Sequence edits in a minibinder against a bacterial UvrD-helicase domain

The target is a bacterial UvrD-helicase domain-containing protein, possibly represented here by a single domain. The binding site combines β-strands, including one at the N-terminus, with neighboring helices and loops. The binder is a 90-residue, mostly helical protein with a strand near its C-terminus.

Target sequence: MDIVSAPGSGKTTVAAERFGFHRYQRGDDRGVLGLTFNRAAARELAQRVTSRWGESCLVYPHRIATFDHVYVDLIHRLIREKIISWPGSHERLDVRDDYRGLDGFTYLVPDRNWRRYASLNSKRQVVSLSRMVTKPARGVGAKAKHQSILGQGIVDHEDVRHVLRAVLEDVDLRALISDSLRVRVG

Starting binder: MKEEAKKLIEMIKRAEDKEEREKLIEELIKLVANSGKKGSIEEIIELFSLFSDTVGEIYILRLMLPLIFKFKDKKDEDEEYFFIIDFRIN

Computed backbone of the complex, before any changes:
Amino acid sequence: MDIVSAPGSGKTTVAAERFGFHRYQRGDDRGVLGLTFNRAAARELAQRVTSRWGESCLVYPHRIATFDHVYVDLIHRLIREKIISWPGSHERLDVRDDYRGLDGFTYLVPDRNWRRYASLNSKRQVVSLSRMVTKPARGVGAKAKHQSILGQGIVDHEDVRHVLRAVLEDVDLRALISDSLRVRVG
Amino acid sequence: MKEEAKKLIEMIKRAEDKEEREKLIEELIKLVANSGKKGSIEEIIELFSLFSDTVGEIYILRLMLPLIFKFKDKKDEDEEYFFIIDFRIN
Repeated sequence: MDIVSAPGSGKTTVAAERFGFHRYQRGDDRGVLGLTFNRAAARELAQRVTSRWGESCLVYPHRIATFDHVYVDLIHRLIREKIISWPGSHERLDVRDDYRGLDGFTYLVPDRNWRRYASLNSKRQVVSLSRMVTKPARGVGAKAKHQSILGQGIVDHEDVRHVLRAVLEDVDLRALISDSLRVRVG
Repeated sequence: MKEEAKKLIEMIKRAEDKEEREKLIEELIKLVANSGKKGSIEEIIELFSLFSDTVGEIYILRLMLPLIFKFKDKKDEDEEYFFIIDFRIN
């Protein structure tokens, strides 16, 4: 594994060179995955890899993606394999960059009383995406709208990260996920 | 931290029992996660490079979560990191 970091020009070119090096130096039993934090960087790297090595460099199983994209794929795999479940029996989540612009929904800003935190019940169903951290002076905060969005199968990338954190920190779920991934059907 | 991680990686390579290997990988993940809370992102990246050839894809994804949370908290949005990972397809 190679990690290319630091600001400045030339990083994408170096990363593209390293991607192609691994892509063509290894046998047919290996794939190469290029990961980045944002979509613009992923598009730039994919463009540079294609320019340097040709389009065949990115043919399955070799890919470039964001971490969030890979985590969405993982969440959907966990739901499909019934390792976790979503309220309302959703099998494919409506994953958004944020909650702004939802009809009838005021944007949930993490207020001073609530933080994002995924909770699963004993049946491994996601039951909450928030946690009280300071008792509100006059009752509960904006949790009800967040809970409504959860029940509709709508989630943003930040909440996906919190669900995966909760899942991957649970010893029993890790065992199930490890067994699932050994089958490696893509 | 780096020397402790190297020792764990060698023990993981030698482990033949599935449960022993899993326990050692869990200890390595905790070491990396604790480093992420105290050290720079570059230190986490260096530790990750030492063990990426030893562990499977699921543990790579687990180890990257602390980095994702740390990176999303940074204010310098122009800083780019590219991770090039080769993995066995099976």

All structures and outcomes are computed predictions, not measurements. Each step edits the binder and is compared with the current lead, initially the starting design.

Step 1 combines Phe48Met and Phe71Tyr, whose original rings rest on target Met1 and Phe37, respectively. The pair is predicted to be tolerated without benefit and is not kept. Met48 has no stable target contact, while Tyr71 still meets Phe37, suggesting that the Met1 contact is dispensable here.

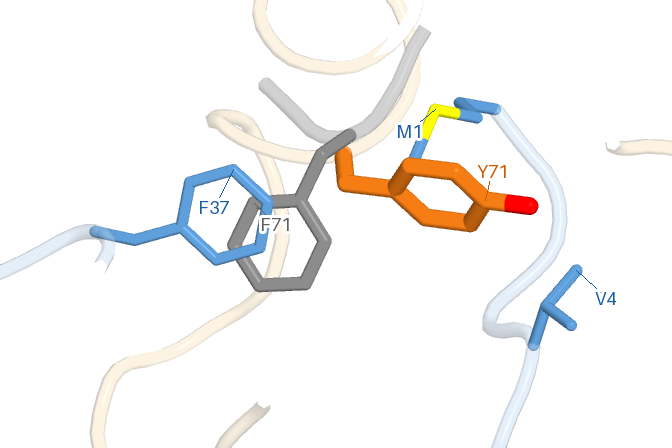
Phe71Tyr near target Phe37, with the old side chain gray, the new one orange and target residues blue. Only one of the repeated predictions is pictured each time, with dashes for its possible hydrogen bonds; the discussion ignores those that don't recur across predictions.

Step 2 makes Asp78Thr and Phe82Tyr. Asp78 grazes target Lys11, and Phe82 sits among target Lys11, Thr12, Ala15, Thr36, Ala41 and Leu45. Predicted binding is essentially unchanged, so the lead stays. Thr78 reaches target Phe37, and Tyr82 preserves the ring's packing while hydrogen-bonding to Thr12. That bond may only repay the cost of removing water from the hydroxyl.

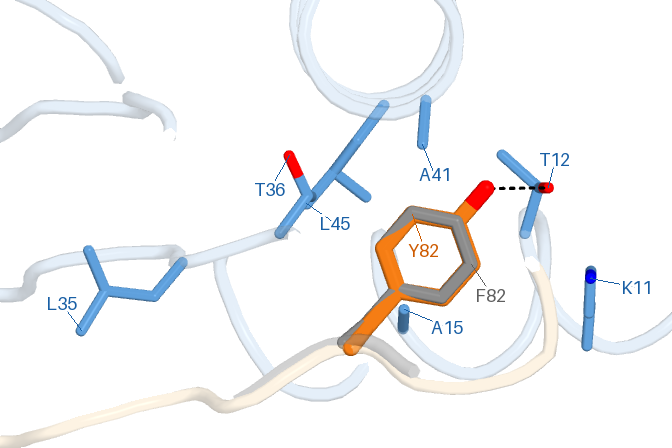
Phe82Tyr among target Lys11, Thr12, Ala15, Thr36 and Leu45.

In step 3, Lys72Thr replaces a helix residue that hydrogen-bonds to the backbone of target Phe37 and lies against Arg161. Phe87Asn replaces a strand residue covering target Gly31, Val32 and Leu33. The edits are predicted to weaken binding and are discarded. The model cannot place this binder reliably, so its contacts offer no explanation.

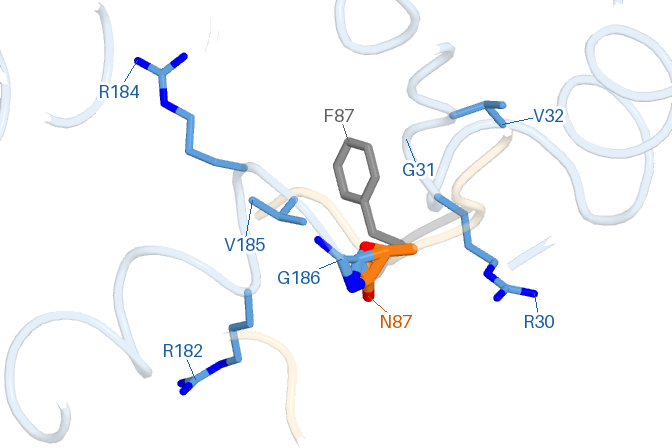
Phe87Asn with target Arg30, Gly31 and Val32.

Step 4 introduces Pro66Glu and Asp86Glu. Pro66, in helix 4, has no lasting target contact, while Asp86 forms salt bridges with target Arg26 and Arg30. This pair is predicted to stabilize the complex and becomes the current lead. Glu66 bridges to target Arg165, despite nearby Glu169, and Glu86 retains the arginine pairings. Added charge complementarity and removal of a helix-distorting proline could both contribute.

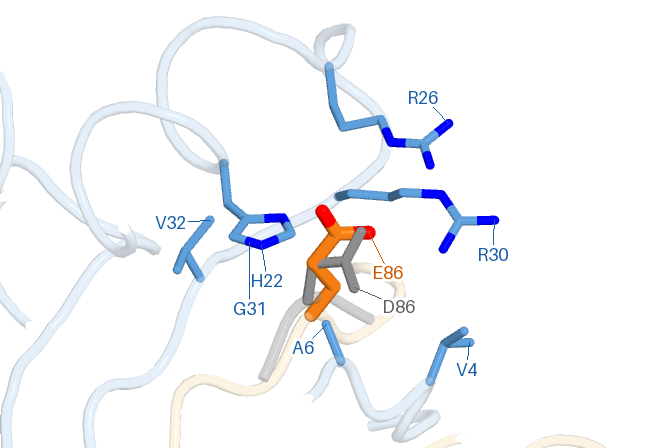
Asp86Glu near target His22, Arg26 and Arg30.

Step 5 applies Ile68Thr, at a residue touching target Phe67, Tyr71 and Arg161, and Phe82Met, in the pocket around target Ala15 and Leu45. The combination is predicted to strengthen binding and is carried forward. Thr68 hydrogen-bonds to target Tyr71, and Met82 extends to target Phe19, Gly34 and Ile64. A well-placed hydroxyl, a flexible pocket-filling side chain, or both may be responsible.

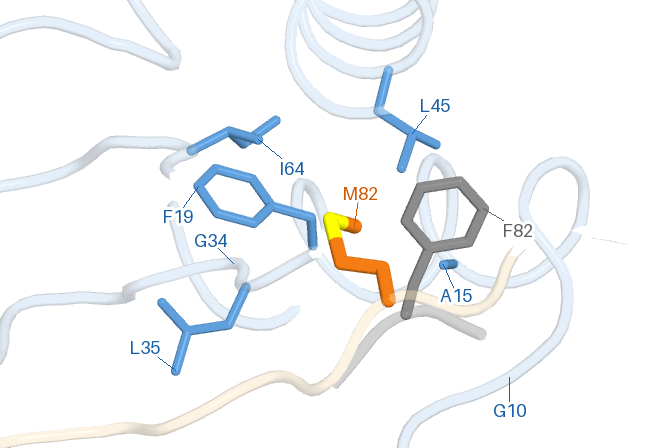
Phe82Met among target Ala15, Phe19, Leu45 and Ile64.

Step 6 pairs Phe69Glu with Tyr81Ser. Phe69 lies across target Arg161, His162 and Arg165, and Tyr81 against target Gly10 and Lys11. The change is predicted to be damaging and is dropped. Glu69 only brushes Arg165, while Ser81 contacts target Phe37 instead. The basic patch may favor a flat ring over a complementary charge, although either lost aromatic could matter.

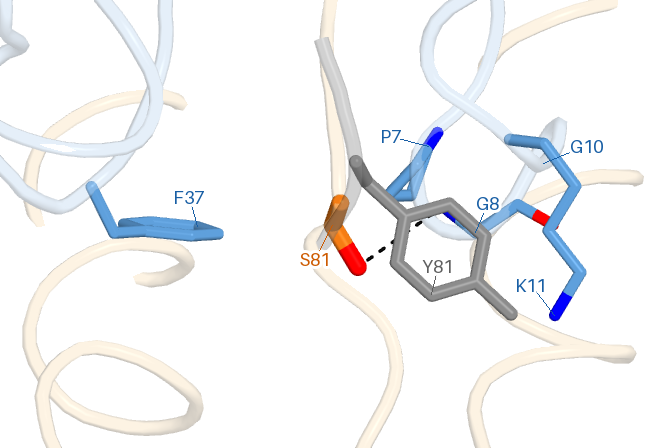
Tyr81Ser near target Gly10, Lys11 and Phe37.

In step 7, Leu61Met alters a residue in faint contact with target Leu74, Leu168 and Leu181, and Phe69Ser removes the ring from the basic patch. Binding is predicted to weaken, leaving the lead in place. Met61 meets target Tyr71, and Ser69 hydrogen-bonds to target Arg165. The Phe69 ring probably offers more than that bond, though neither step isolates it.

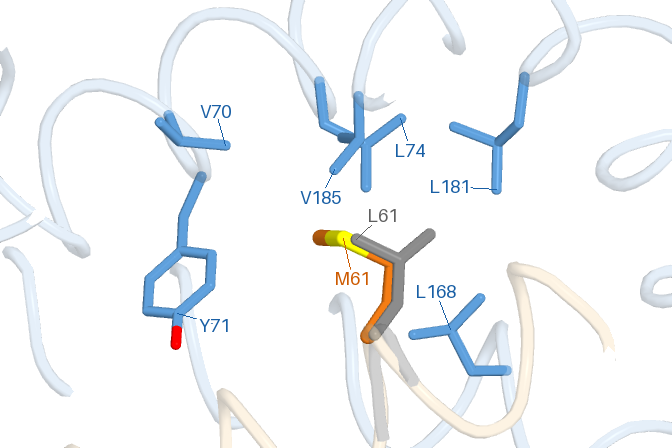
Leu61Met near target Tyr71, Leu74, Leu168 and Leu181.

Step 8 makes Glu42Arg and Tyr59Trp, at residues that just reach target Lys11 and Arg174, respectively. The predicted effect is neutral, and neither edit is retained. Arg42 has no consistent target partner, while Trp59 settles against Arg174. This contact may be too peripheral to add much.

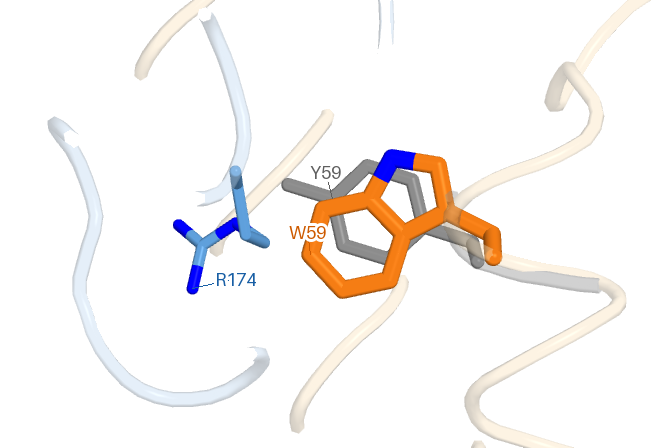
Tyr59Trp beside target Arg174.

Step 9 introduces Leu65Ala and Leu67Ala in helix 4. Leu65 nestles among target Tyr71, Arg161, Leu164 and Arg165, whereas Leu67 skims target Phe37. The pair is predicted to destabilize the complex severely and is rejected. Ala67 touches Phe37, but Ala65 keeps only a backbone hydrogen bond to Tyr71. A cavity at position 65 is a likely cause, though Leu67 may also support the binder's fold.

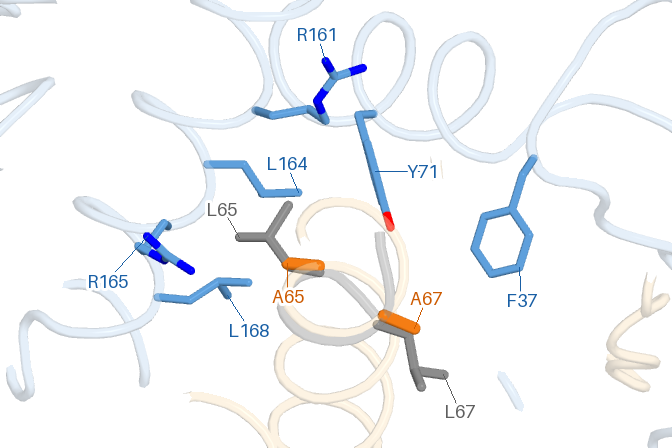
Leu65Ala and Leu67Ala with target Phe37, Tyr71, Arg161, Leu164 and Arg165.

Step 10 combines Tyr59Asn and Ile89Leu. Tyr59 grazes target Arg174, and Ile89 lies along target Asp29, Arg30 and Pro61. The edits are predicted to be advantageous and define the new lead. Asn59 has no stable target contact and Leu89 keeps the same partners, so the edited residues' contacts do not explain the gain.

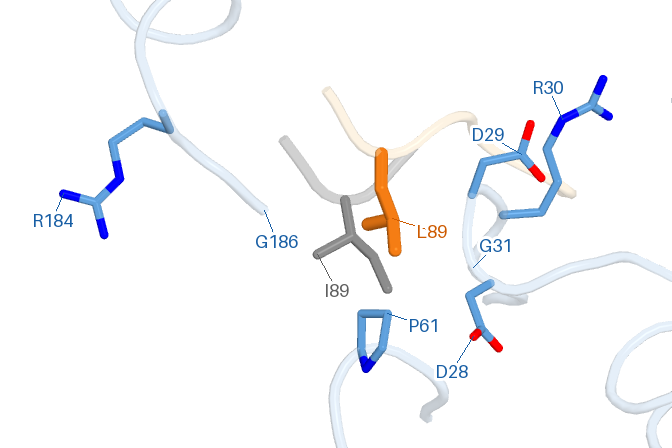
Ile89Leu near target Asp29, Arg30 and Pro61.

Step 11 applies Ile45Glu, at a residue now without steady target contact, and Met82Leu, in the pocket reaching target Phe19, Leu45 and Ile64. Weaker binding is predicted, and the pair is set aside. The binder shifts, Glu45 forms a salt bridge with target Arg18, and Leu82 retains only target Ala15 and Thr36. Leucine may lack the reach of methionine or an aromatic ring.

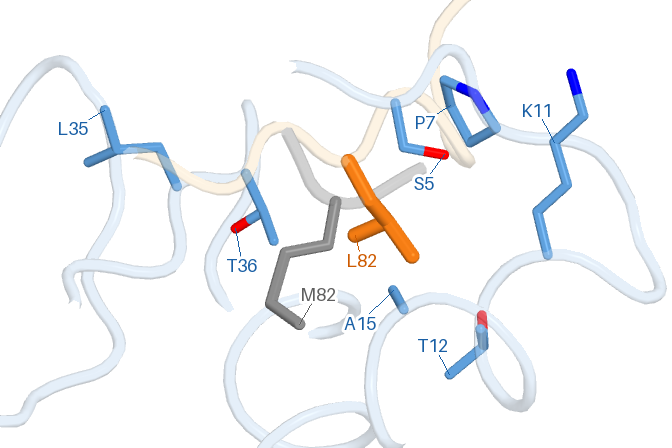
Met82Leu near target Thr12, Ala15 and Thr36.

In step 12, Phe83Gln and Ile85Gln replace strand residues that pair with the backbone of target Leu35 and Leu33 and pack against target Phe67 and Leu35, respectively. The edits are predicted to destabilize the complex and are not adopted. The binder moves, and neither glutamine holds a target contact. Polar amides probably suit this hydrophobic surface poorly, undoing the strand pairing as well.

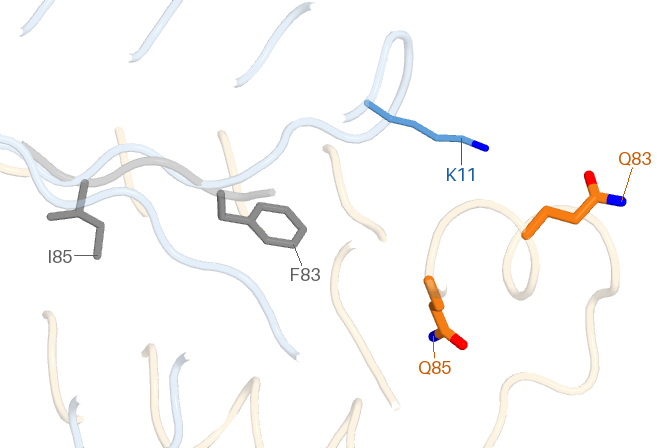
Phe83Gln and Ile85Gln with target Lys11, the old binder superimposed on the new pose.

Step 13 makes Val32Phe and Asp78Leu, at positions without persistent target contacts. Together they are predicted to strengthen binding, and the variant becomes the current lead. The pose changes and Leu78 packs against target Phe37, while Phe32 remains off the interface. Leucine may cover that ring better than threonine did in step 2, but Phe32 could also act through the binder's fold.

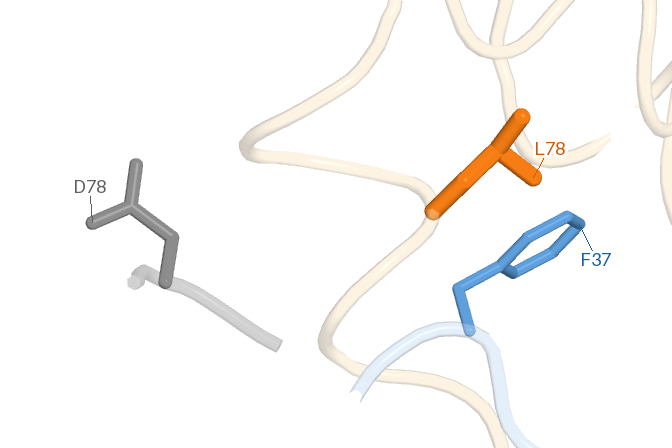
Asp78Leu beside target Phe37, the old binder superimposed on the new pose.

Step 14 pairs Asp53Phe with Ile58Asn. Asp53 hydrogen-bonds to the backbone of target Met1, and Ile58 rests on target Leu168, Arg174 and Ile177. The result is predicted to be damaging, so the lead stands. In a shifted pose, Phe53 only skims target Ile3, and Asn58 trades its packing for a hydrogen bond to target Ser178. That bond probably cannot offset the lost contacts.

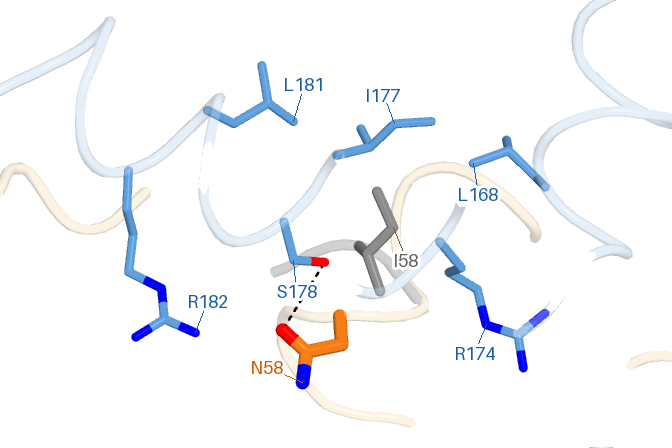
Ile58Asn near target Leu168, Arg174, Ile177 and Ser178.

Step 15 introduces Glu26Gln, at a salt bridge with target Arg174, and Phe87Ile, at a backbone pairing with target Gly31. The edits are predicted to be tolerated, with no gain, and are not kept. Gln26 only grazes target Glu169 and Arg174, while Ile87 preserves the pairing and touches target Leu33. The salt bridge appears optional, and position 87 seems not to need a ring.

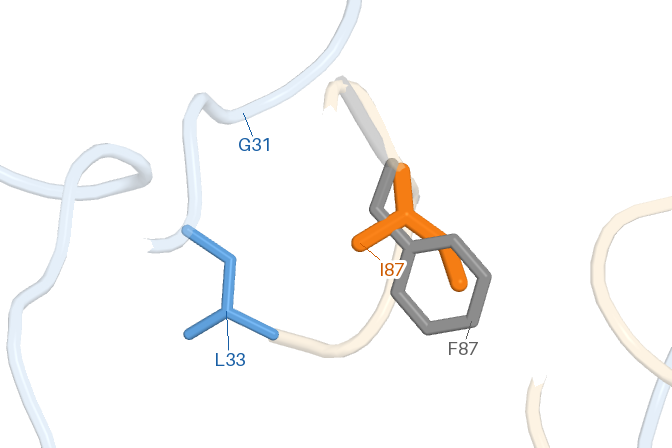
Phe87Ile beside target Gly31 and Leu33.

Step 16 combines Tyr81Asn and Phe83Arg. Tyr81 now lies on target Ile3 and Ser5, and Phe83 among target Ile3, Leu35, Phe37 and Phe67. Binding is predicted to weaken sharply, and the pair is discarded. Asn81 brushes target Ala6 and Pro7, while Arg83 keeps its backbone pairing but packs only against Ile3. Placing a charge in this hydrophobic cluster is probably costly, and losing Tyr81 may add to the penalty.

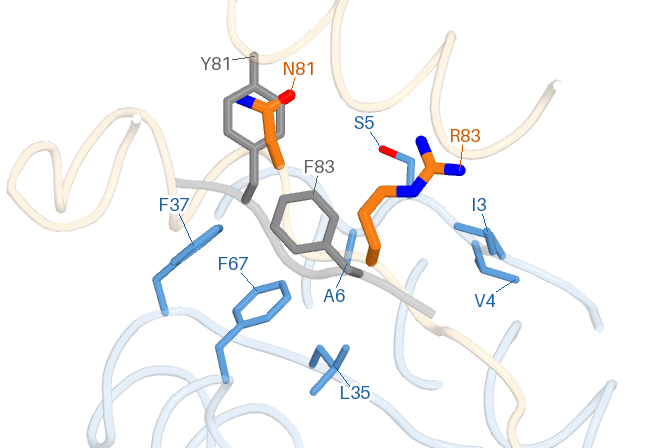
Phe83Arg and Tyr81Asn with target Ile3, Ser5, Leu35, Phe37 and Phe67.

The best design is the lead from step 13, carrying Val32Phe, Tyr59Asn, Pro66Glu, Ile68Thr, Asp78Leu, Phe82Met, Asp86Glu and Ile89Leu. It is predicted to bind much more strongly than the starting design, with a confidently modelled interface.

Final binder: MKEEAKKLIEMIKRAEDKEEREKLIEELIKLFANSGKKGSIEEIIELFSLFSDTVGEINILRLMLELTFKFKDKKDELEEYMFIIEFRLN

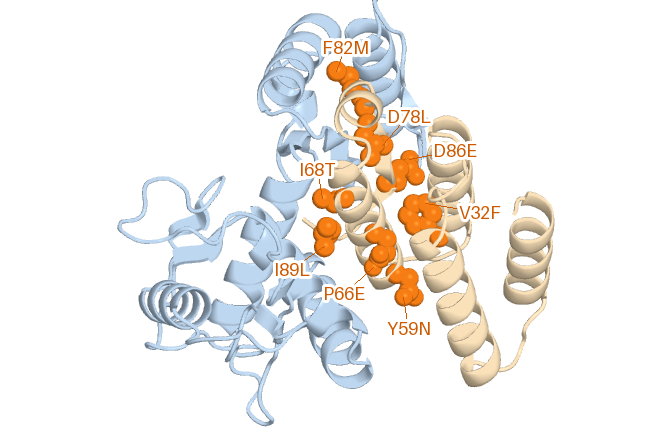
The final complex, with the target pale blue, the binder pale orange and side chains that differ from the start as orange spheres.

Because edits came in pairs, individual preferences remain inferences. The predictions favor a binder strand at positions 82 to 87 that pairs with the target's backbone around Asp2 to Val4 and Gly31 to Leu35. It is best served by a long, flexible Met82, aromatic Phe83, hydrophobic residues at 85 and 87, and Glu86 near target Arg30. The preceding Tyr81 is worth keeping, as is Leu78 against target Phe37.

On helix 4, the predictions favor hydrophobic Ile58 by target Leu168 and Ile177, bulky Leu65 and hydrogen-bonding Thr68 by target Tyr71, and Glu66 and aromatic Phe69 at the basic patch around target Arg165. They disfavor shrinking Leu65 and Leu67, shortening Met82 to leucine, and placing polar or charged side chains at 58, 69, 83 or 85. New hydrogen bonds and salt bridges appear most useful when the surrounding packing is preserved.